Residue changes at the interface of a minibinder for a DUF4158 domain-containing protein from Ktedonobacterales

The site considered here poses a mixed chemical problem. It is rich in exposed aromatic rings, which favor greasy, well-fitted partners, but those rings sit among arginines, acidic residues and open backbone groups that call for polar or charged ones. A binder must therefore cover the rings without stranding the polar groups around them. The target is a DUF4158 domain-containing protein from Ktedonobacterales, and the sequence used may be one domain of it. The binder is a minibinder of 81 residues. All structures described here are computed, and the changes in binding come from a model that scores those predicted interfaces; nothing was measured.

Target sequence: MKCQWEHEELIEHWILSAWDQAQVGNKTGATRLGFAVLLKFFQRKGRFPFFKNEIPGGIISFVATQVGVEPSEYLQYDWQGRTIEYHRALIRKALGFKESSQEDAAHATVAHDRSASARTSR

Starting binder sequence: KIIVDLKDAEIKEIETDKGKYIFIRKGKDVYLFLEKDGELYLVGYNKGLDRDYTLEEIVEVFKESPENYQYPLDIEFEIIQ

Co-folded model of the target and the binder:
Amino acid sequence: MKCQWEHEELIEHWILSAWDQAQVGNKTGATRLGFAVLLKFFQRKGRFPFFKNEIPGGIISFVATQVGVEPSEYLQYDWQGRTIEYHRALIRKALGFKESSQEDAAHATVAHDRSASARTSR
Amino acid sequence: KIIVDLKDAEIKEIETDKGKYIFIRKGKDVYLFLEKDGELYLVGYNKGLDRDYTLEEIVEVFKESPENYQYPLDIEFEIIQ
């Protein structure tokens, strides 16, 4: 039962789209993996993780495969400092600009409380 | 190395069968310690929450997967006041 739900969770929420891959860009190693994980987590949950270890290792490995990085590189992604702050800001801007210009475009992959179409409250 | 500055920090503790978990929020930074057998272990942290979450909200996320927070992180810490 849990294995089936974990598989569906990965496929439905943790596959990187072409847009996601474009956001990941030319980052490498730990930076590439950490960014991709933060991006997908934010899309899934509507927030960034409270803790580095909030994200199960199976999800880390699934994302790592898609971006061509060894899963162990995640250990090297610094959960403090300027890099992760920069990545969080980039992700907020990319998704916030998209939502702002389209008024919470309500992507099916965004948290359900923000899944309204292009209409937004003012 | 993680520097945990307790001045003006908000602290919430919960007792569990694995020990006492200590949640510390300092501005936008959060730290999670496990106190067990007289030892203090850093088991979670985040430097830069993206909005003002309450410690109660953070505790609820911990409760969703408490098994993730039973082992020390491989990072050094220093507590200051």

On the target, the aromatic patch consists of Phe48, Phe50 and Phe51 in a loop, with Trp79 in another. Around it lie Arg47, Arg88, Arg92, Asn53, Glu54, Asp78 and Gln80. In the starting model, binder strand 4 (Val30 and Leu32) covered target Phe51, and Ile58 and Val61 of the binder helix covered target Phe50. Binder Tyr45 lay on target Trp79. Binder Asn46 made side-chain hydrogen bonds to target Arg88 and to the backbone of target Pro49 and Phe50. Each round below was compared with the template, meaning the best design up to that point.

Round 1 tested the mutation V43Q, in strand 5 of the binder. One would expect the V43Q variant to bind the target more tightly than the starting design, and it became the template. The backbone of residue 43 kept its hydrogen bond to target Asn53, and the new side chain made no listed contact of its own. Nearby, the side chain of binder Asn68 now bonded to the backbone of target Glu54 instead of that of Asn53, and binder Tyr69 reached Glu54 as well. The backbone bonds from binder Gly48 to target Arg88 and from Asn68 to target Asn53 were lost. A polar side chain may simply suit this polar edge better than valine.

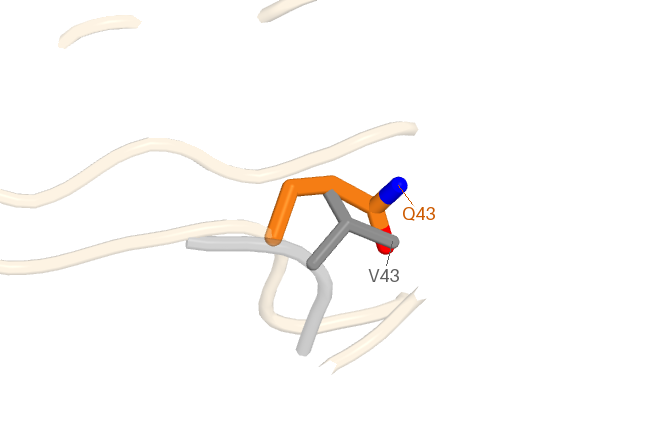
Close-up of V43Q, with the old side chain in gray and the new one in orange; no target residue is close enough to be drawn. In every panel, a dashed line is a polar contact in that particular model; the description keeps to bonds found in a majority of the models.

Round 2 tested Y69F, in a loop near the binder's C-terminal end. The Y69F mutant should bind the target far less avidly than the template, which was kept. Tyr69 had rested against target Phe51, Asn53 and Glu54. For the phenylalanine variant, no reliable placement on the target was predicted, so there are no new contacts to compare. The mutation removes only a hydroxyl group, which suggests that this polar group matters, although no hydrogen bond from it was listed.

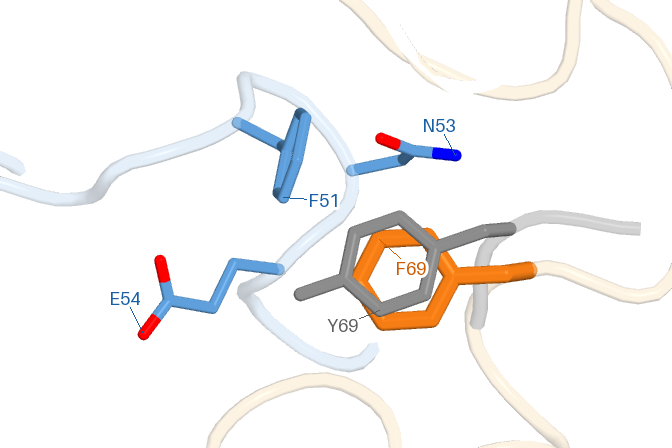
Close-up of Y69F, with target residues Phe51, Asn53 and Glu54.

Round 3 tested Y69G at the same position, removing the side chain entirely. Relative to the template, Y69G was predicted to weaken the association with the target greatly, and the template stood. Glycine kept only marginal contact with target Asn53 and Glu54, and the binder shifted on the surface. Binder Val61 and Asn68 lost their contacts with target Glu54. New hydrogen bonds from binder Asn46 and Gly48 to target Arg88, and from the backbone of Tyr71 to target Asn53, did not make up the difference. The likely reason is the loss of the large aromatic side chain.

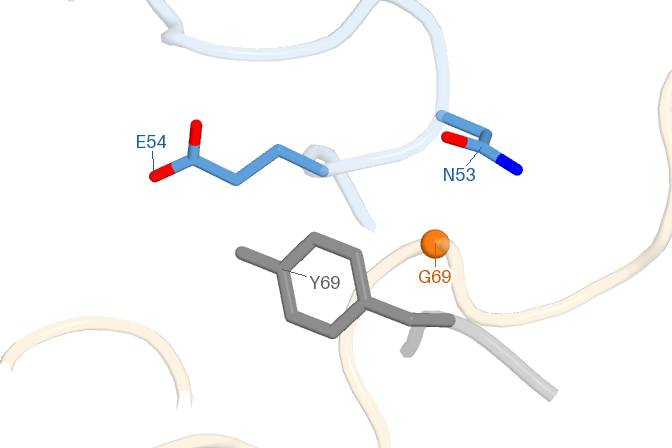
Close-up of Y69G, with the old binder laid onto the new pose and target residues Asn53 and Glu54.

Round 4 tested R51K, in the loop after strand 5. Should R51K be adopted, the target is predicted to be held about equally tightly; the template was not changed. Arg51 had only grazed target Arg47, and the lysine had no lasting contact with the target. Binder Asn46 gained a hydrogen bond to target Arg88. The positive charge was retained at a position that contributed little, which plausibly explains the neutral result.

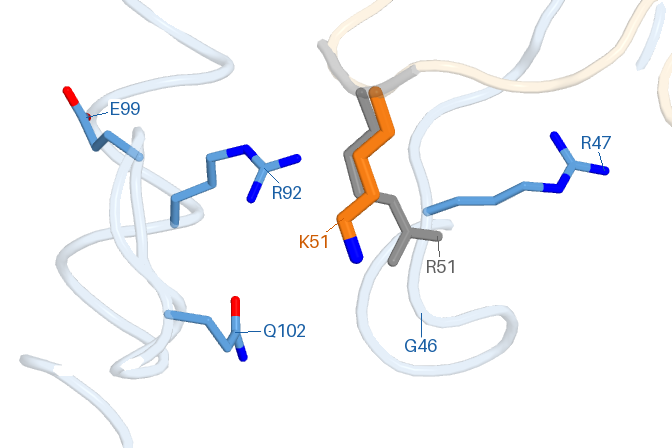
Close-up of R51K, with target residues Gly46, Arg47, Arg92, Glu99 and Gln102.

Round 5 tested L32I, in strand 4. One would expect the L32I variant to bind the target much more weakly than the template, which was retained. Both the old leucine and the new isoleucine lay against target Phe51. Elsewhere, binder Tyr69 lost its contact with target Glu54, while the backbone of binder Asn68 regained a hydrogen bond to target Asn53. These modest changes do not account for so large a predicted loss. The two side chains are equal in size and differ in shape, so fit is a possible cause, but the contacts do not establish it.

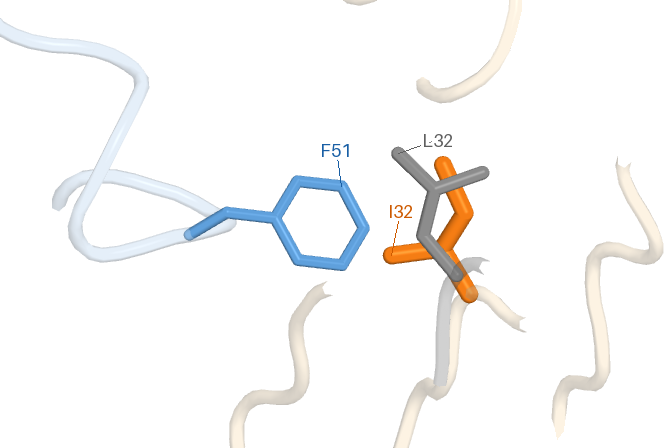
Close-up of L32I, with target residue Phe51.

Round 6 tested F23S, in strand 3. The F23S mutant should bind the target far less avidly than the template, which again stood. Phe23 had lain against target Phe51, adding a ring to the greasy cover over that residue. With serine, the model gave no dependable placement of the binder. Serine is small and polar, so it probably cannot replace the lost hydrophobic surface.

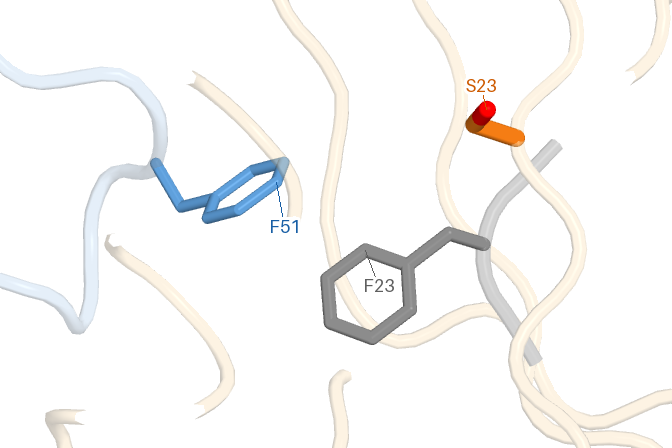
Close-up of F23S, with target residue Phe51.

Round 7 tested N46T, in strand 5. Relative to the template, N46T was predicted to weaken the association with the target, and it was not carried forward. Asn46 had contacted target Phe50 and bonded through its side chain to the backbone of target Pro49 and Phe50. Threonine kept the contact with Phe50, added one with target Trp79, and formed hydrogen bonds to Trp79 and Arg88, but the bonds to the Pro49 and Phe50 backbone were gone. Binder Val30 also lost its contact with target Phe51, while the backbones of binder Gly48 and Asn68 gained bonds to Arg88 and Asn53. Threonine lacks the amide group of asparagine, which may be what the loop backbone requires.

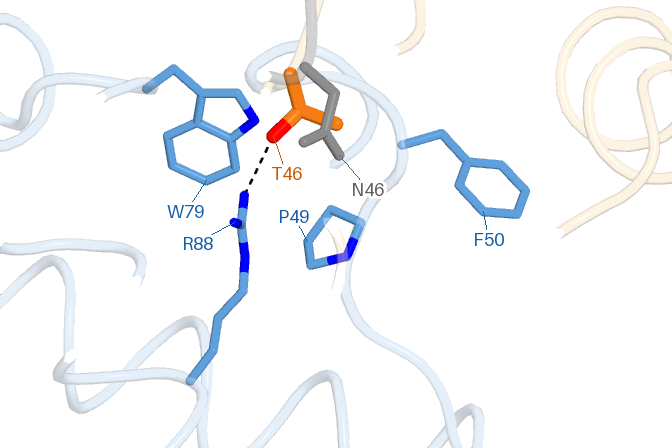
Close-up of N46T, with target residues Pro49, Phe50, Trp79 and Arg88.

Round 8 tested I58R, in the binder helix. Should I58R be adopted, the target is predicted to be held much more weakly, so the template remained in place. Ile58 had covered target Phe50 and Phe51. No trustworthy placement was obtained with arginine. A long, charged side chain is a poor substitute for a greasy one between two phenylalanines, and target Arg47 nearby carries the same charge.

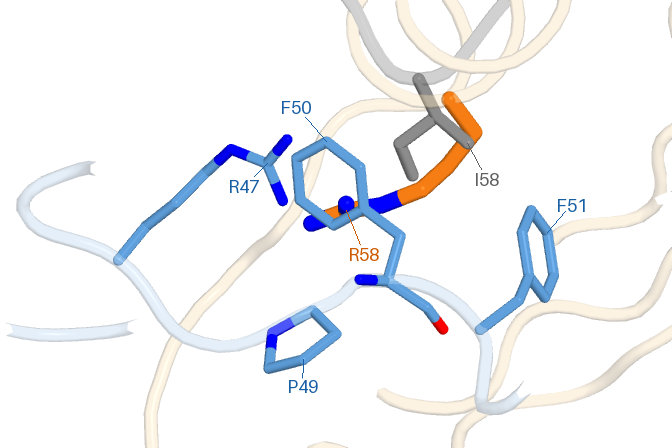
Close-up of I58R, laid onto the earlier design's pose, with target residues Arg47, Pro49, Phe50 and Phe51.

Round 9 tested V30I, in strand 4. One would expect the V30I variant to bind the target more tightly than the template, and it became the new template. Val30 had touched only target Phe51; isoleucine covered both Phe50 and Phe51. Binder Tyr45 gained a hydrogen bond to target Asp78, Asn46 gained one to Arg88, and Lys47 paired backbone to backbone with Trp79. Binder Leu49 lost its contact with Phe50. The extra carbon of isoleucine probably fills more of the space beside the two rings.

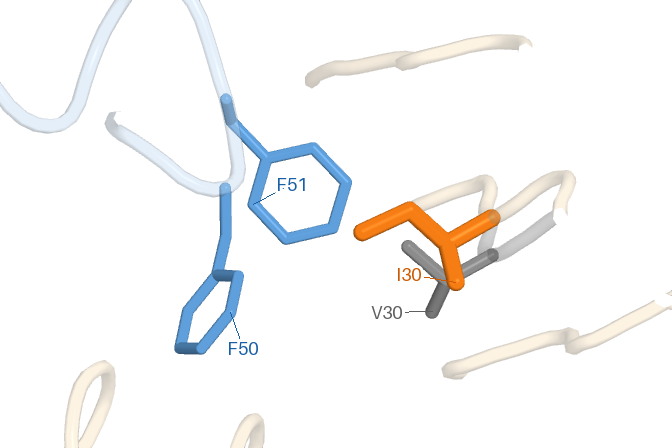
Close-up of V30I, with target residues Phe50 and Phe51.

Round 10 tested R25K, in strand 3. The R25K mutant should bind the target more avidly than the template, and it was carried forward in turn. Neither the arginine nor the lysine held a steady contact with the target, and the only listed change was the loss of a contact between binder Val61 and target Arg47. The positive charge was conserved. The contacts therefore do not explain the predicted gain.

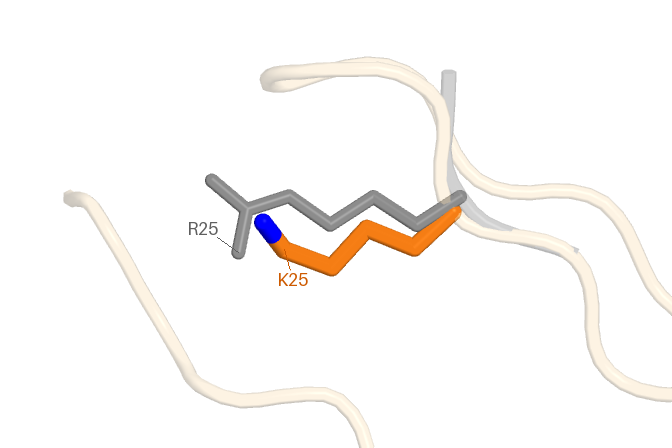
Close-up of R25K, with the old side chain in gray and the new one in orange; no target residue is close enough to be drawn.

Round 11 tested L32W, at the strand 4 position examined in round 5. Relative to the template, L32W was predicted to weaken the association with the target greatly, and the template stood. Tryptophan still lay against target Phe51, but the binder shifted. Binder Ile30 lost both Phe50 and Phe51, and the hydrogen bond from binder Tyr45 to target Asp78 disappeared. Binder Val61 and Phe62 moved onto Phe51 instead. The indole is probably too bulky for this place.

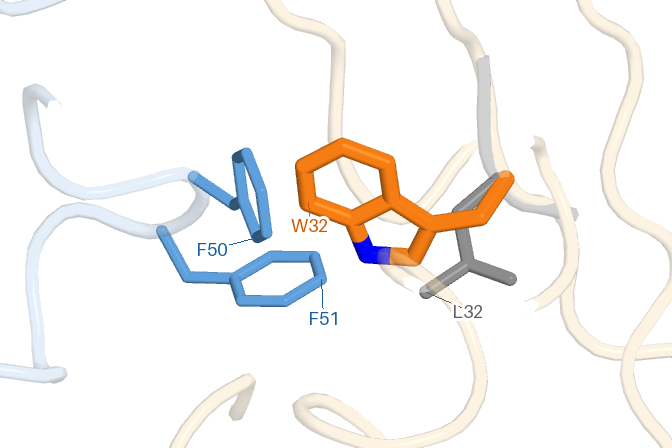
Close-up of L32W, with the old binder laid onto the new pose and target residues Phe50 and Phe51.

Round 12 tested Y71E, in the loop near the C-terminal end. Should Y71E be adopted, the target is predicted to be held about equally tightly; the template was kept. Tyrosine and glutamate alike made only slight contact with target Asn53, and no other contact changed. The position appears peripheral, which would explain its tolerance of so different a side chain.

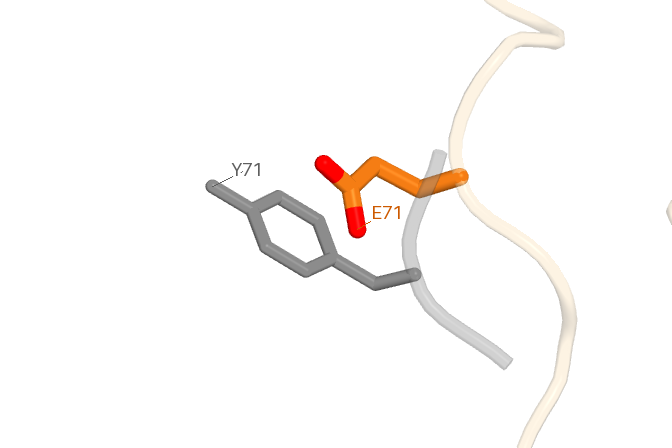
Close-up of Y71E, with the old side chain in gray and the new one in orange; no target residue is close enough to be drawn.

Round 13 tested D50I, in the loop after strand 5. One would expect the D50I variant to bind the target more weakly than the template, which was retained. Asp50 had touched target Phe48; isoleucine touched Phe48, Arg88 and Arg92. Despite this wider contact, binder Tyr45 lost its hydrogen bonds to Asp78 and to the Trp79 backbone, and Lys47 lost its backbone pairing with Trp79. The backbone of Gln43 gained a bond to target Asn53. Removing a negative charge near two arginines is a plausible cost.

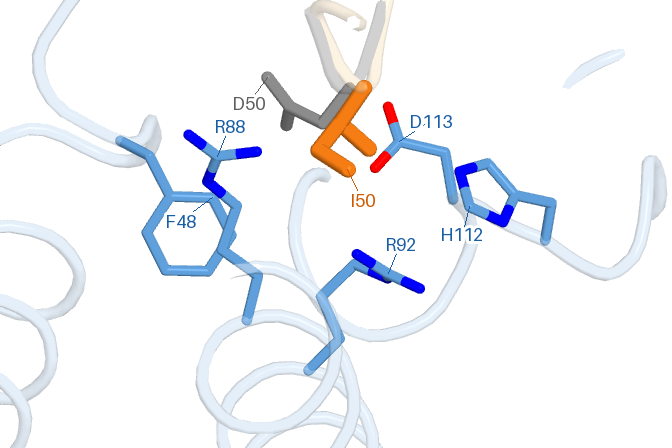
Close-up of D50I, with the old binder laid onto the new pose and target residues Phe48, Arg88, Arg92, His112 and Asp113.

Round 14 tested V61A, in the binder helix. The V61A mutant should bind the target about as well as the template does, and the template was left unchanged. Val61 had contacted target Phe50 and Glu54; alanine kept only Phe50. Binder Tyr45 lost its bond to the Trp79 backbone, and binder Arg51 came near the like-charged target Arg92, but binder Glu64 formed a salt bridge with target Lys45. These gains and losses may roughly cancel.

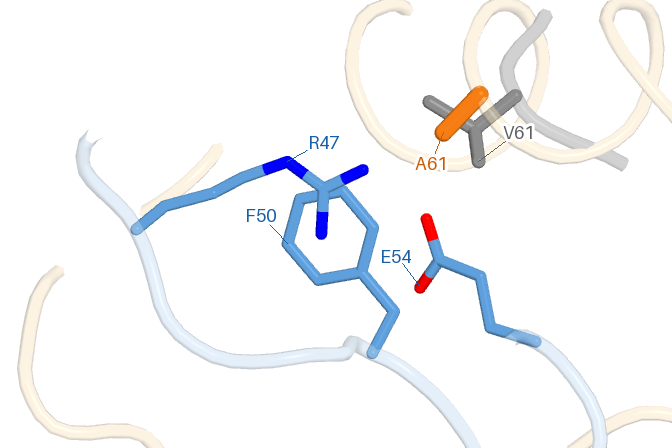
Close-up of V61A, with target residues Arg47, Phe50 and Glu54.

Round 15 tested I2R, in strand 1. Relative to the template, I2R was predicted to weaken the association with the target, and it was set aside. Ile2 had only brushed target Gln80, whereas arginine lay firmly against it. Binder Gln43 gained a backbone hydrogen bond to target Asn53, and Val61 a contact with Arg47. No listed contact was lost, so the contacts do not explain the decline.

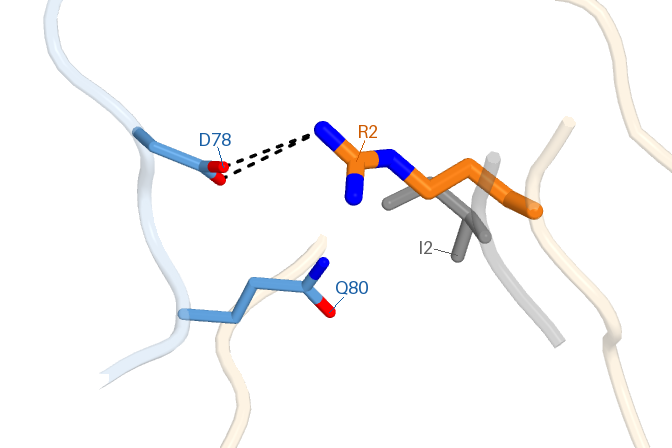
Close-up of I2R, with target residues Asp78 and Gln80.

Round 16 tested N46M, at the strand 5 position examined in round 7. Should N46M be adopted, the target is predicted to be held much more weakly, and the template stood. Methionine still covered target Phe50 and Trp79, but the side-chain hydrogen bonds to Arg88 and to the backbone of Pro49 and Phe50 were all lost. Binder Tyr45 lost its bond to Asp78 and gained a backbone bond to Trp79, while Lys47 lost its backbone pairing with Trp79 and its contact with Gln80. Methionine cannot replace the polar amide, and this is the likely cause.

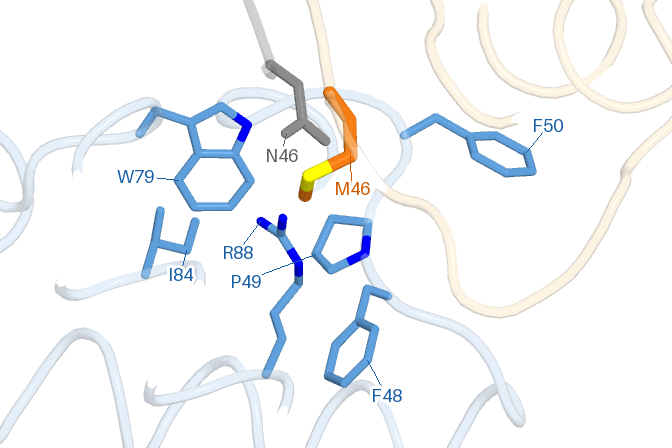
Close-up of N46M, with target residues Phe48, Pro49, Phe50, Trp79, Ile84 and Arg88.

Round 17 tested L49P, in the loop after strand 5. One would expect the L49P variant to bind the target about as tightly as the template, which was kept. Leu49 had barely met target Phe50, and proline barely met Arg88. Binder Tyr45 lost its bond to the Trp79 backbone, Lys47 its backbone bond to Arg88, and Tyr53 its contact with Arg47. Binder Gln43 gained a backbone bond to Asn53, and Asp50 a contact with Arg88. The side chain itself contributed little in either form, in keeping with a neutral result.

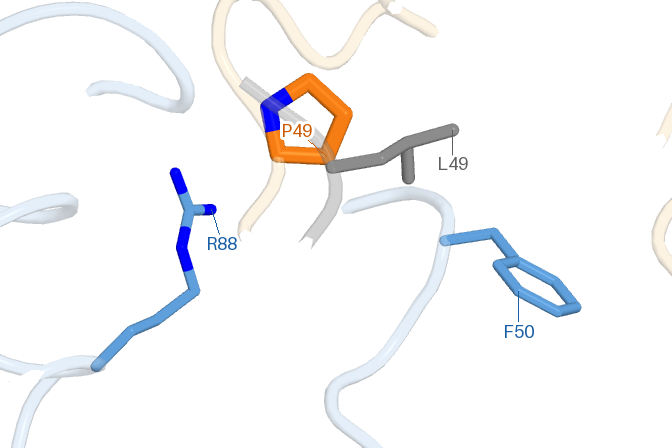
Close-up of L49P, with target residues Phe50 and Arg88.

The best design overall was therefore the template from round 10, which carries V43Q + V30I + R25K. It is predicted to bind far better than the starting design, and its modelled interface is a confident one.

Final binder sequence: KIIVDLKDAEIKEIETDKGKYIFIKKGKDIYLFLEKDGELYLQGYNKGLDRDYTLEEIVEVFKESPENYQYPLDIEFEIIQ

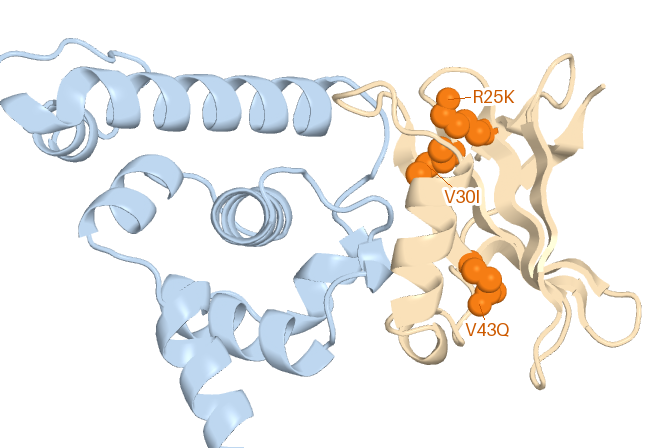
The whole final complex, with the target in pale blue, the binder in pale orange and the side chains that differ from the start as orange spheres.

Taken together, the predictions favor a binder that covers target Phe50 and Phe51 with closely fitted hydrophobic side chains. Isoleucine did better than valine at position 30, leucine better than isoleucine or tryptophan at position 32, and isoleucine better than arginine at position 58. Phenylalanine at position 23 should also be kept in preference to serine. Position 61 is less demanding, since alanine was predicted to serve about as well as valine.

The predictions also favor matching the polar groups between the rings. Asparagine at position 46 was preferred to threonine and methionine, probably because it bonds to the exposed backbone of target Pro49 and Phe50. Tyrosine at position 69 was preferred to phenylalanine and glycine, which suggests that both its ring and its hydroxyl count. Aspartate suits position 50, close to target Arg88 and Arg92, better than isoleucine. Glutamine was preferred to valine at position 43, and lysine to arginine at position 25, though the contacts give no clear reason for the latter. Positions 49, 51 and 71 tolerated the single change tried at each.

What to avoid, on this evidence, is a charged or small polar side chain facing the phenylalanines, an oversized ring at position 32, and a greasy replacement for Asn46. Added contact is not a reliable guide by itself: D50I and I2R both touched more of the target and were still predicted to bind it more weakly.